# Design review: a nanobody against the ZYG-8 doublecortin domain

Target, the doublecortin domain of the Caenorhabditis elegans serine/threonine-protein kinase ZYG-8: RIIKVIRNGVKPRRISRHLLNKKTARSFDQVLRDLTFVVKLDSGAIRKLFTLSGRPVLSLQDFFRDDDVFVAYGGNEKMAADDL

Starting binder, a 122-residue nanobody (VHH): EVQLVESGGGLVQPGRSLTLSCAASGFAVSENDMGWYRQAPGKQRELVALIIGEDTTSADSVKGRFTISRDNAKNSIYLQMNSLRPEDTALYYCAKLRPRLSPGILRVYYYWGQGTQVTVSS

The two are predicted to dock like this:
Amino acid sequence: RIIKVIRNGVKPRRISRHLLNKKTARSFDQVLRDLTFVVKLDSGAIRKLFTLSGRPVLSLQDFFRDDDVFVAYGGNEKMAADDL
Amino acid sequence: EVQLVESGGGLVQPGRSLTLSCAASGFAVSENDMGWYRQAPGKQRELVALIIGEDTTSADSVKGRFTISRDNAKNSIYLQMNSLRPEDTALYYCAKLRPRLSPGILRVYYYWGQGTQVTVSS
Repeated sequence: RIIKVIRNGVKPRRISRHLLNKKTARSFDQVLRDLTFVVKLDSGAIRKLFTLSGRPVLSLQDFFRDDDVFVAYGGNEKMAADDL
Repeated sequence: EVQLVESGGGLVQPGRSLTLSCAASGFAVSENDMGWYRQAPGKQRELVALIIGEDTTSADSVKGRFTISRDNAKNSIYLQMNSLRPEDTALYYCAKLRPRLSPGILRVYYYWGQGTQVTVSS
């Protein structure tokens, strides 16, 4: 399965594609490390992932549900100033 | 004020193509996350395609058939719909996405257009 990961708060805005295989994914932490390398947040490591609908991603099986678009958050990115 | 106006919907036969347009005002499409969503009768609104920066993606249900694009000079986004099927029948919405992080929660706020109807029937 190809998942699509959006960088939160980082310019330029990108969709990073990452192939996940249910048989070869060893742990949730390993997937996060792999994604951290691909996505490259300003804060470094991915601390949290959300589906685009806003559900937190907490386990391997959350990658294989209906949603395949995710948002990556490193924990100290500033929020976008677009609430005006 | 933010406005989104969809057009290009209609009645088409299966296998044909349509192009939907969305004219935006009050903001620049080039600087914002934009998408197309659709809602069939009795179903929830679902994501069809996203454009984020220079990258695009389409939902699995329309992969290989629908493509989102952007024209910055016209401040518009488009949805090219090929190989249309009856199950593509829906009200199609243009959206401006505003992802917002609250403490520990991601919320996505939307500006929506009024929608344009696409009906695929023989």

Residues were numbered sequentially along each chain, not by an antibody scheme. The target site combined a hydrophobic patch (Phe50, Leu52, Val69, Val71 and Tyr73) with a basic stretch, where Lys4, Arg13, Arg14 and Arg17 accompanied Ile6 and Ile15. At the start, the binder's CDR3 loop lay on the patch and reached the target's helical Asp83. CDR2 followed the basic stretch, and Asp33 in CDR1 formed a salt bridge with target Arg13.

Every structure and effect here was computationally predicted, without experimental confirmation. Each trial was built on, and compared with, the best design up to that point, called the parent.

## CDR2 beside target Arg14 and Ile15

Trial 1 made p.Asp55Leu, and judged against the parent, the variant's predicted hold on the target was looser. Binder Asp55 had rested against target Arg14 and Ile15 and hydrogen-bonded to the Ile15 backbone. Leucine, similar in size, lacked both the charge and the hydrogen-bonding group. That was a plausible cause, although the variant could not be placed reliably enough to read new contacts.

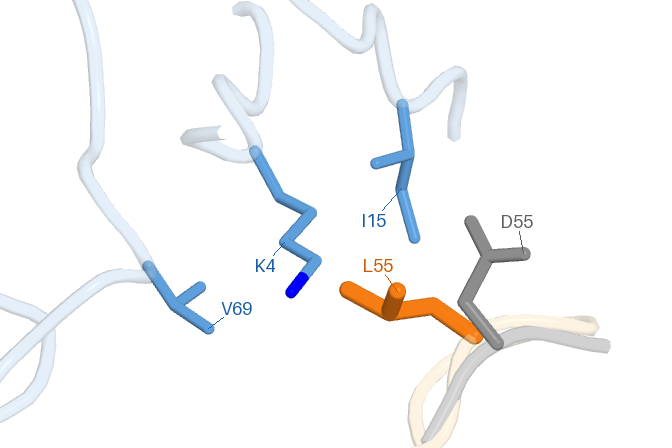
Close-up of p.Asp55Leu with target Lys4, Ile15 and Val69, the old binder laid onto the new pose (old side chain gray, new one orange, target residues blue). Each close-up shows one of several predicted models, with close polar atoms joined by dashes; some don't hold up in repeat predictions, and the text doesn't count them.

Trial 2 tested p.Asp55Tyr, and the binder was predicted to bind less tightly. Its position was again uncertain. With both an aliphatic and an aromatic replacement rejected, this spot beside target Arg14 seemed to prefer a short, negatively charged hydrogen-bond acceptor.

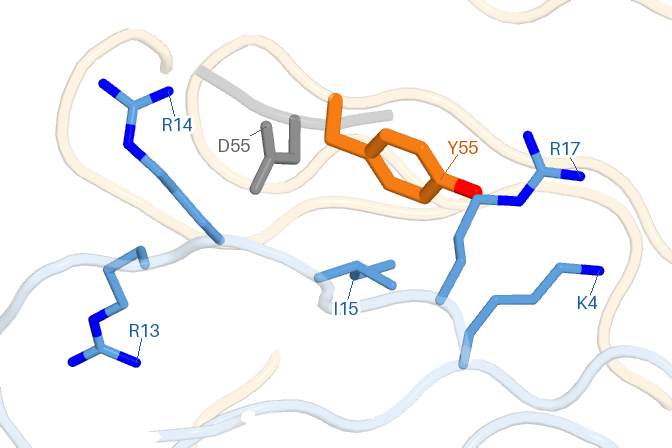
Close-up of p.Asp55Tyr with target Lys4, Arg13, Arg14, Ile15 and Arg17.

## CDR3 and the hydrophobic patch

Trial 3 combined p.Thr57Glu, p.Leu101Trp and p.Gly104Ile, which left the modelled binder no more or less sticky toward the target. Binder Glu57 exchanged threonine's contact with target Ile15 for salt bridges to Lys4 and Arg17. Binder Leu101 had touched target Asn8, Phe50, Tyr73 and Met79, whereas tryptophan lay against Leu52 and Val71, with a backbone hydrogen bond to Asn8. Binder Ile104 found no lasting partner. Gains and losses may have cancelled, and the parent was kept.

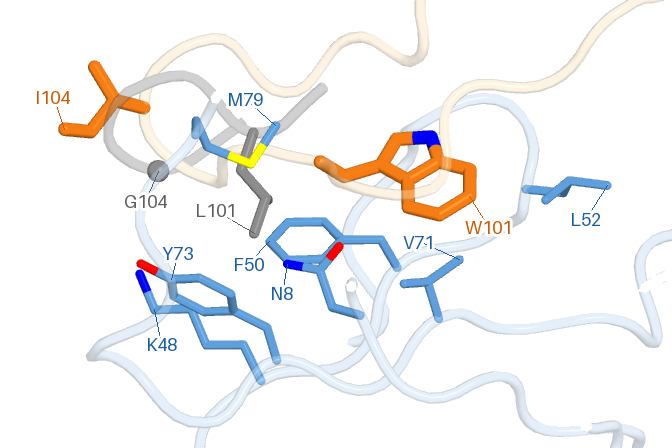
Close-up of p.Leu101Trp and p.Gly104Ile with target Asn8, Lys48, Phe50, Leu52, Val71, Tyr73 and Met79.

Trial 4 made p.Arg98Tyr, p.Leu101Ile and p.Leu106Ile, and predicted affinity was unaltered. Binder Tyr98 leaned on target Asp82 and Asp83 and hydrogen-bonded to their backbones, where arginine had only brushed them. Binder Ile101 gained target Val71 but lost Met79, while binder Ile106 kept target Phe50 and released Val71. The rearrangement brought no clear benefit and was not carried forward.

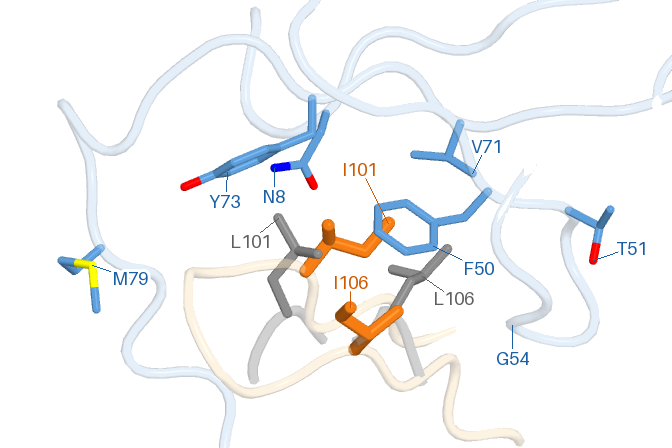
Close-up of p.Leu101Ile and p.Leu106Ile with target Asn8, Phe50, Val71, Tyr73 and Met79.

Trial 5 joined p.Asp33Tyr, p.Leu101Ile and p.Val108Trp, and the computed hold was looser than the parent's. No dependable pose emerged. Removing the charge that paired with target Arg13 could have hurt, as could putting a bulky indole where valine had met target Leu52. The trial did not separate these possibilities, and the parent stood.

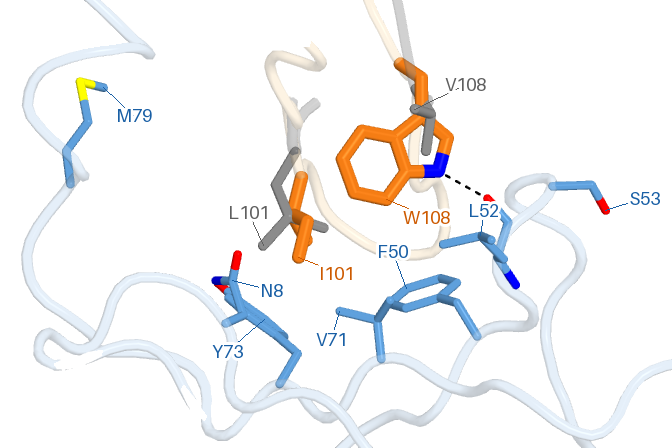
Close-up of p.Leu101Ile and p.Val108Trp with target Asn8, Phe50, Leu52, Ser53, Val71 and Tyr73.

## The loops around target Ile6 and Arg13

Trial 6 introduced p.Ile52Phe, with which the binder was expected to bind less tightly. Binder Ile52 had nestled among target Ile6, Arg13 and Ile15. Phenylalanine preserved the hydrophobic character, so size or shape was the likelier problem, though the pose was too uncertain to show it. The replacement was dropped.

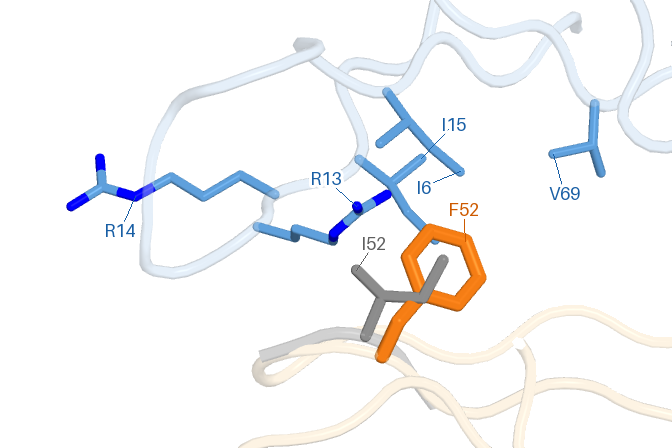
Close-up of p.Ile52Phe with target Ile6, Arg13, Arg14, Ile15 and Val69.

Trial 7 made p.Gly53Glu, p.Asp55Trp and p.Leu101Tyr, which rendered the modelled binder less sticky. Binder Gly53 had only grazed target Arg13, and none of the new contacts could be assigned with confidence. The result agreed with the earlier losses at binder position 55, but the other replacements could also have contributed. The starting design remained the parent.

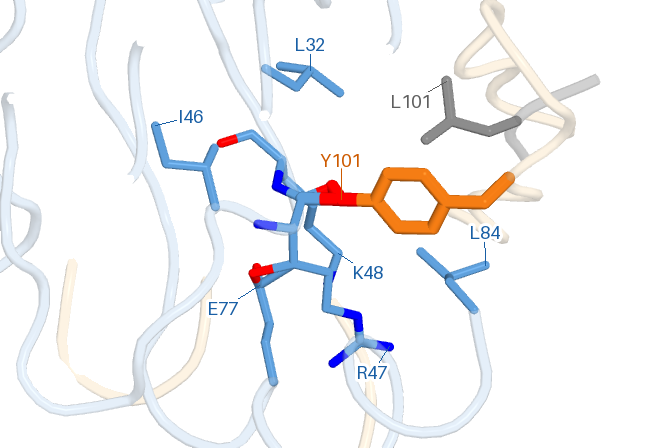
Close-up of p.Leu101Tyr, the old binder laid onto the new pose, with target Leu32, Ile46, Arg47, Lys48, Glu77 and Leu84.

Trial 8 combined p.Glu31Ser, p.Pro99Phe and p.Leu106Phe, and predicted affinity improved. Binder Pro99 had scarcely reached target Arg13, but phenylalanine settled against Ile6, Arg13, Leu52 and Val71 and made a backbone hydrogen bond to Asp82. Binder Phe106 kept leucine's contacts with target Phe50 and Val71 and added Gly54, while binder Leu101 lost target Phe50. Binder Ser31 lightly touched target Lys11, where glutamate had lacked a steady partner. A ring at position 99 linking the basic stretch to the patch was an attractive explanation, but no replacement was isolated. This variant became the parent.

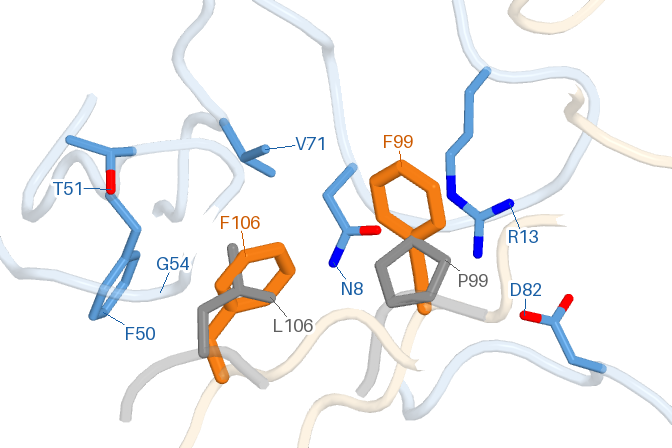
Close-up of p.Leu106Phe and p.Pro99Phe with target Asn8, Arg13, Phe50, Gly54, Val71 and Asp82.

Trial 9 tested p.Ile52Tyr, and against the new parent the predicted hold was looser. Tyrosine kept isoleucine's partners, added target Arg14 and hydrogen-bonded to the backbone of target Arg7. However, binder Asp55 lost its packing and salt bridge with target Arg14, pairing with Arg17 instead, and binder Phe99 lost target Arg13. Together with trial 6, this suggested that a ring at position 52 was too large to fit without disturbing its neighbours. Isoleucine stayed.

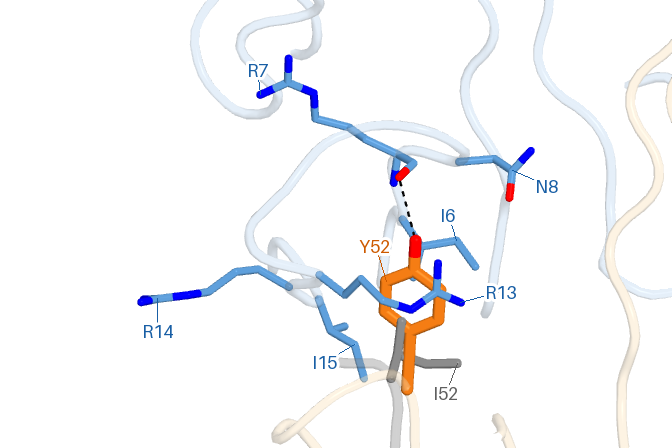
Close-up of p.Ile52Tyr with target Ile6, Arg7, Asn8, Arg13, Arg14 and Ile15.

Trial 10 made p.Asp33Asn, p.Thr57Asp and p.Tyr110His, and the binder was predicted to bind about as tightly as before. Neutral Asn33 in the binder gave up the salt bridge to target Arg13, while binder Asp57 left target Ile15 and bridged to Lys4 and Arg17. Binder His110, like the tyrosine, only skimmed target Leu52, and binder Phe99 lost target Ile6 and Arg13. The new charge pairs may have offset these losses. The parent was retained.

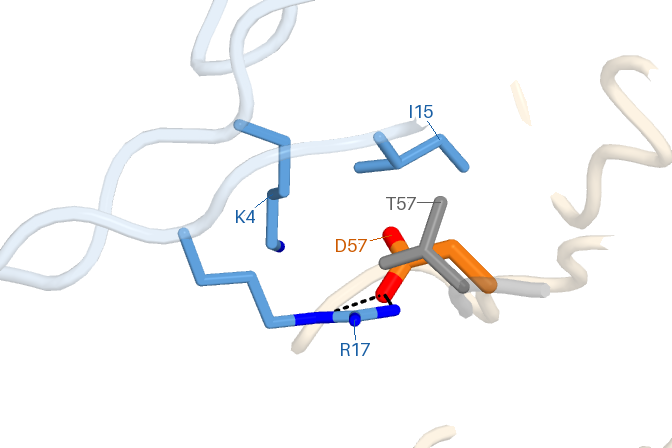
Close-up of p.Thr57Asp with target Lys4, Ile15 and Arg17.

## CDR3 around target Phe50 and Val71

Trial 11 introduced p.Ser102Asn, which made the modelled binder neither more nor less sticky. Neither side chain held a steady contact with the target, which probably explained the indifference despite some shifts elsewhere in CDR3. Serine was kept.

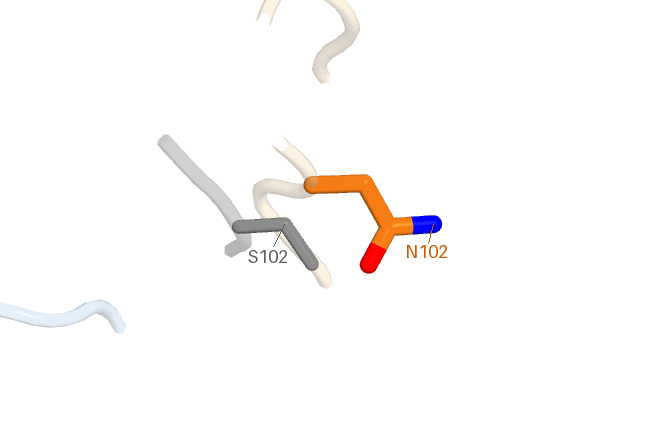
Close-up of p.Ser102Asn, with no target residue near enough to be drawn.

Trial 12 tested p.Phe106Thr, and computed affinity improved. Threonine lost target Gly54 but still touched Phe50 and Val71, and it hydrogen-bonded to Asn8. Elsewhere, binder Phe99 reached target Asn8, binder Leu101 reached target Glu77, and binder Gly104 made a backbone hydrogen bond to target Lys48, although binder Val108 drew away from target Leu52. A smaller, hydroxyl-bearing residue may have let the loop settle more favourably. The ring at position 106 had evidently been dispensable, and this variant became the parent.

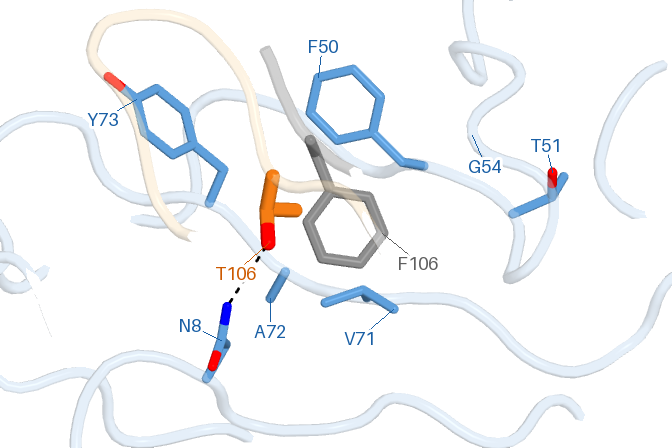
Close-up of p.Phe106Thr with target Asn8, Phe50, Gly54, Val71 and Tyr73.

Trial 13 joined p.Phe99Arg, p.Ser102Trp and p.Thr106Ile, and the predicted hold was looser than the parent's. Binder Arg99 gained a salt bridge to target Asp83, but abandoned Ile6 and Asn8 and brought positive charge close to Arg13. Binder Ile106 lacked threonine's hydrogen bond to target Asn8, and binder Gly104 lost its backbone hydrogen bonds to target Lys48 and Tyr73. These costs probably outweighed the new packing of binder Trp102 against target Met79 and Ala80, though no single replacement could be blamed. None was kept.

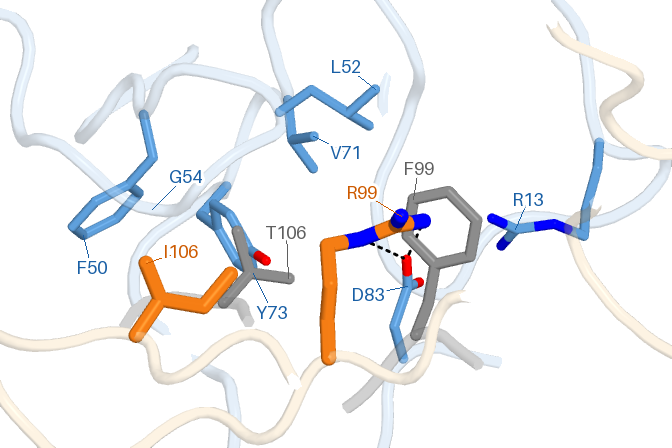
Close-up of p.Phe99Arg and p.Thr106Ile with target Arg13, Phe50, Gly54, Val71, Tyr73 and Asp83.

Trial 14 made p.Thr56Glu, p.Val108Phe and p.Tyr110Ile, and the binder was predicted to bind slightly more tightly. Where binder Val108 had only brushed the patch, phenylalanine spread across target Phe50, Leu52, Ser53, Gly54 and Val71. Binder Glu56 gained a backbone hydrogen bond to target Arg17, while binder Ile110 lost tyrosine's hydrogen bond to the target Leu52 backbone. Fuller coverage of the patch may have supplied the small gain, but the replacements were tested only together. All were carried forward.

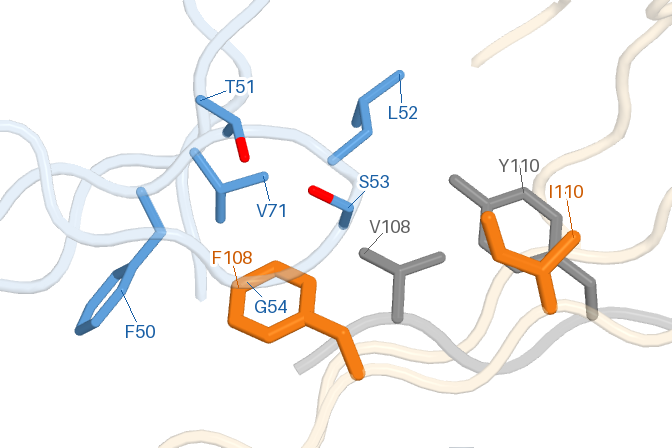
Close-up of p.Val108Phe and p.Tyr110Ile with target Phe50, Thr51, Leu52, Ser53, Gly54 and Val71.

## The whole interface

The trial 14 variant was the best overall, differing from the start by p.Glu31Ser, p.Thr56Glu, p.Pro99Phe, p.Leu106Thr, p.Val108Phe and p.Tyr110Ile. Its predicted binding was far better than the starting design's, with moderate confidence in the modelled interface.

Final binder: EVQLVESGGGLVQPGRSLTLSCAASGFAVSSNDMGWYRQAPGKQRELVALIIGEDETSADSVKGRFTISRDNAKNSIYLQMNSLRPEDTALYYCAKLRFRLSPGITRFYIYWGQGTQVTVSS

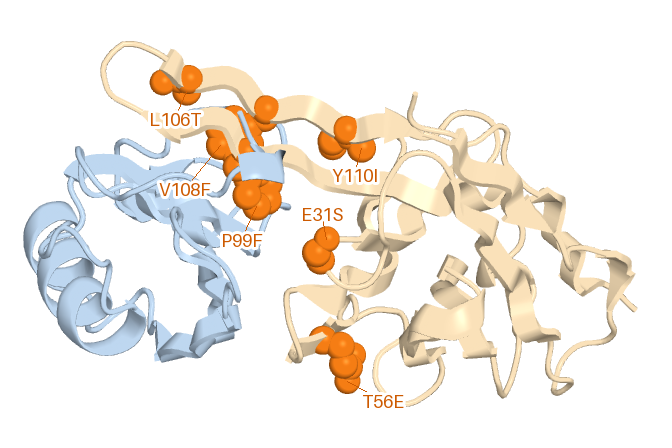
The whole final complex, with the target pale blue, the binder pale orange and side chains that differ from the start as orange spheres.

## What the site wanted from a binder

Along the basic stretch, the predictions favored compact side chains: isoleucine at binder position 52, among target Ile6, Arg13 and Ile15, and aspartate at position 55, beside target Arg14. Binder Asp33 kept its pairing with target Arg13, although asparagine was tolerated in a variant that added an acid at position 57.

Over the patch, they favored hydrophobic coverage by binder Leu50, Phe99, Leu101 and Phe108, with both phenylalanines supported only by combined replacements. At binder position 106, small, polar threonine outperformed phenylalanine in a direct comparison, though its hydrogen bond to target Asn8 was not evident in the final model.

The predictions disfavored aromatic rings at binder position 52, uncharged hydrophobic or aromatic residues at position 55 and, less certainly, positive charge at position 99 near target Arg13. Added salt bridges or hydrogen bonds often brought no predicted gain when existing contacts were lost alongside them.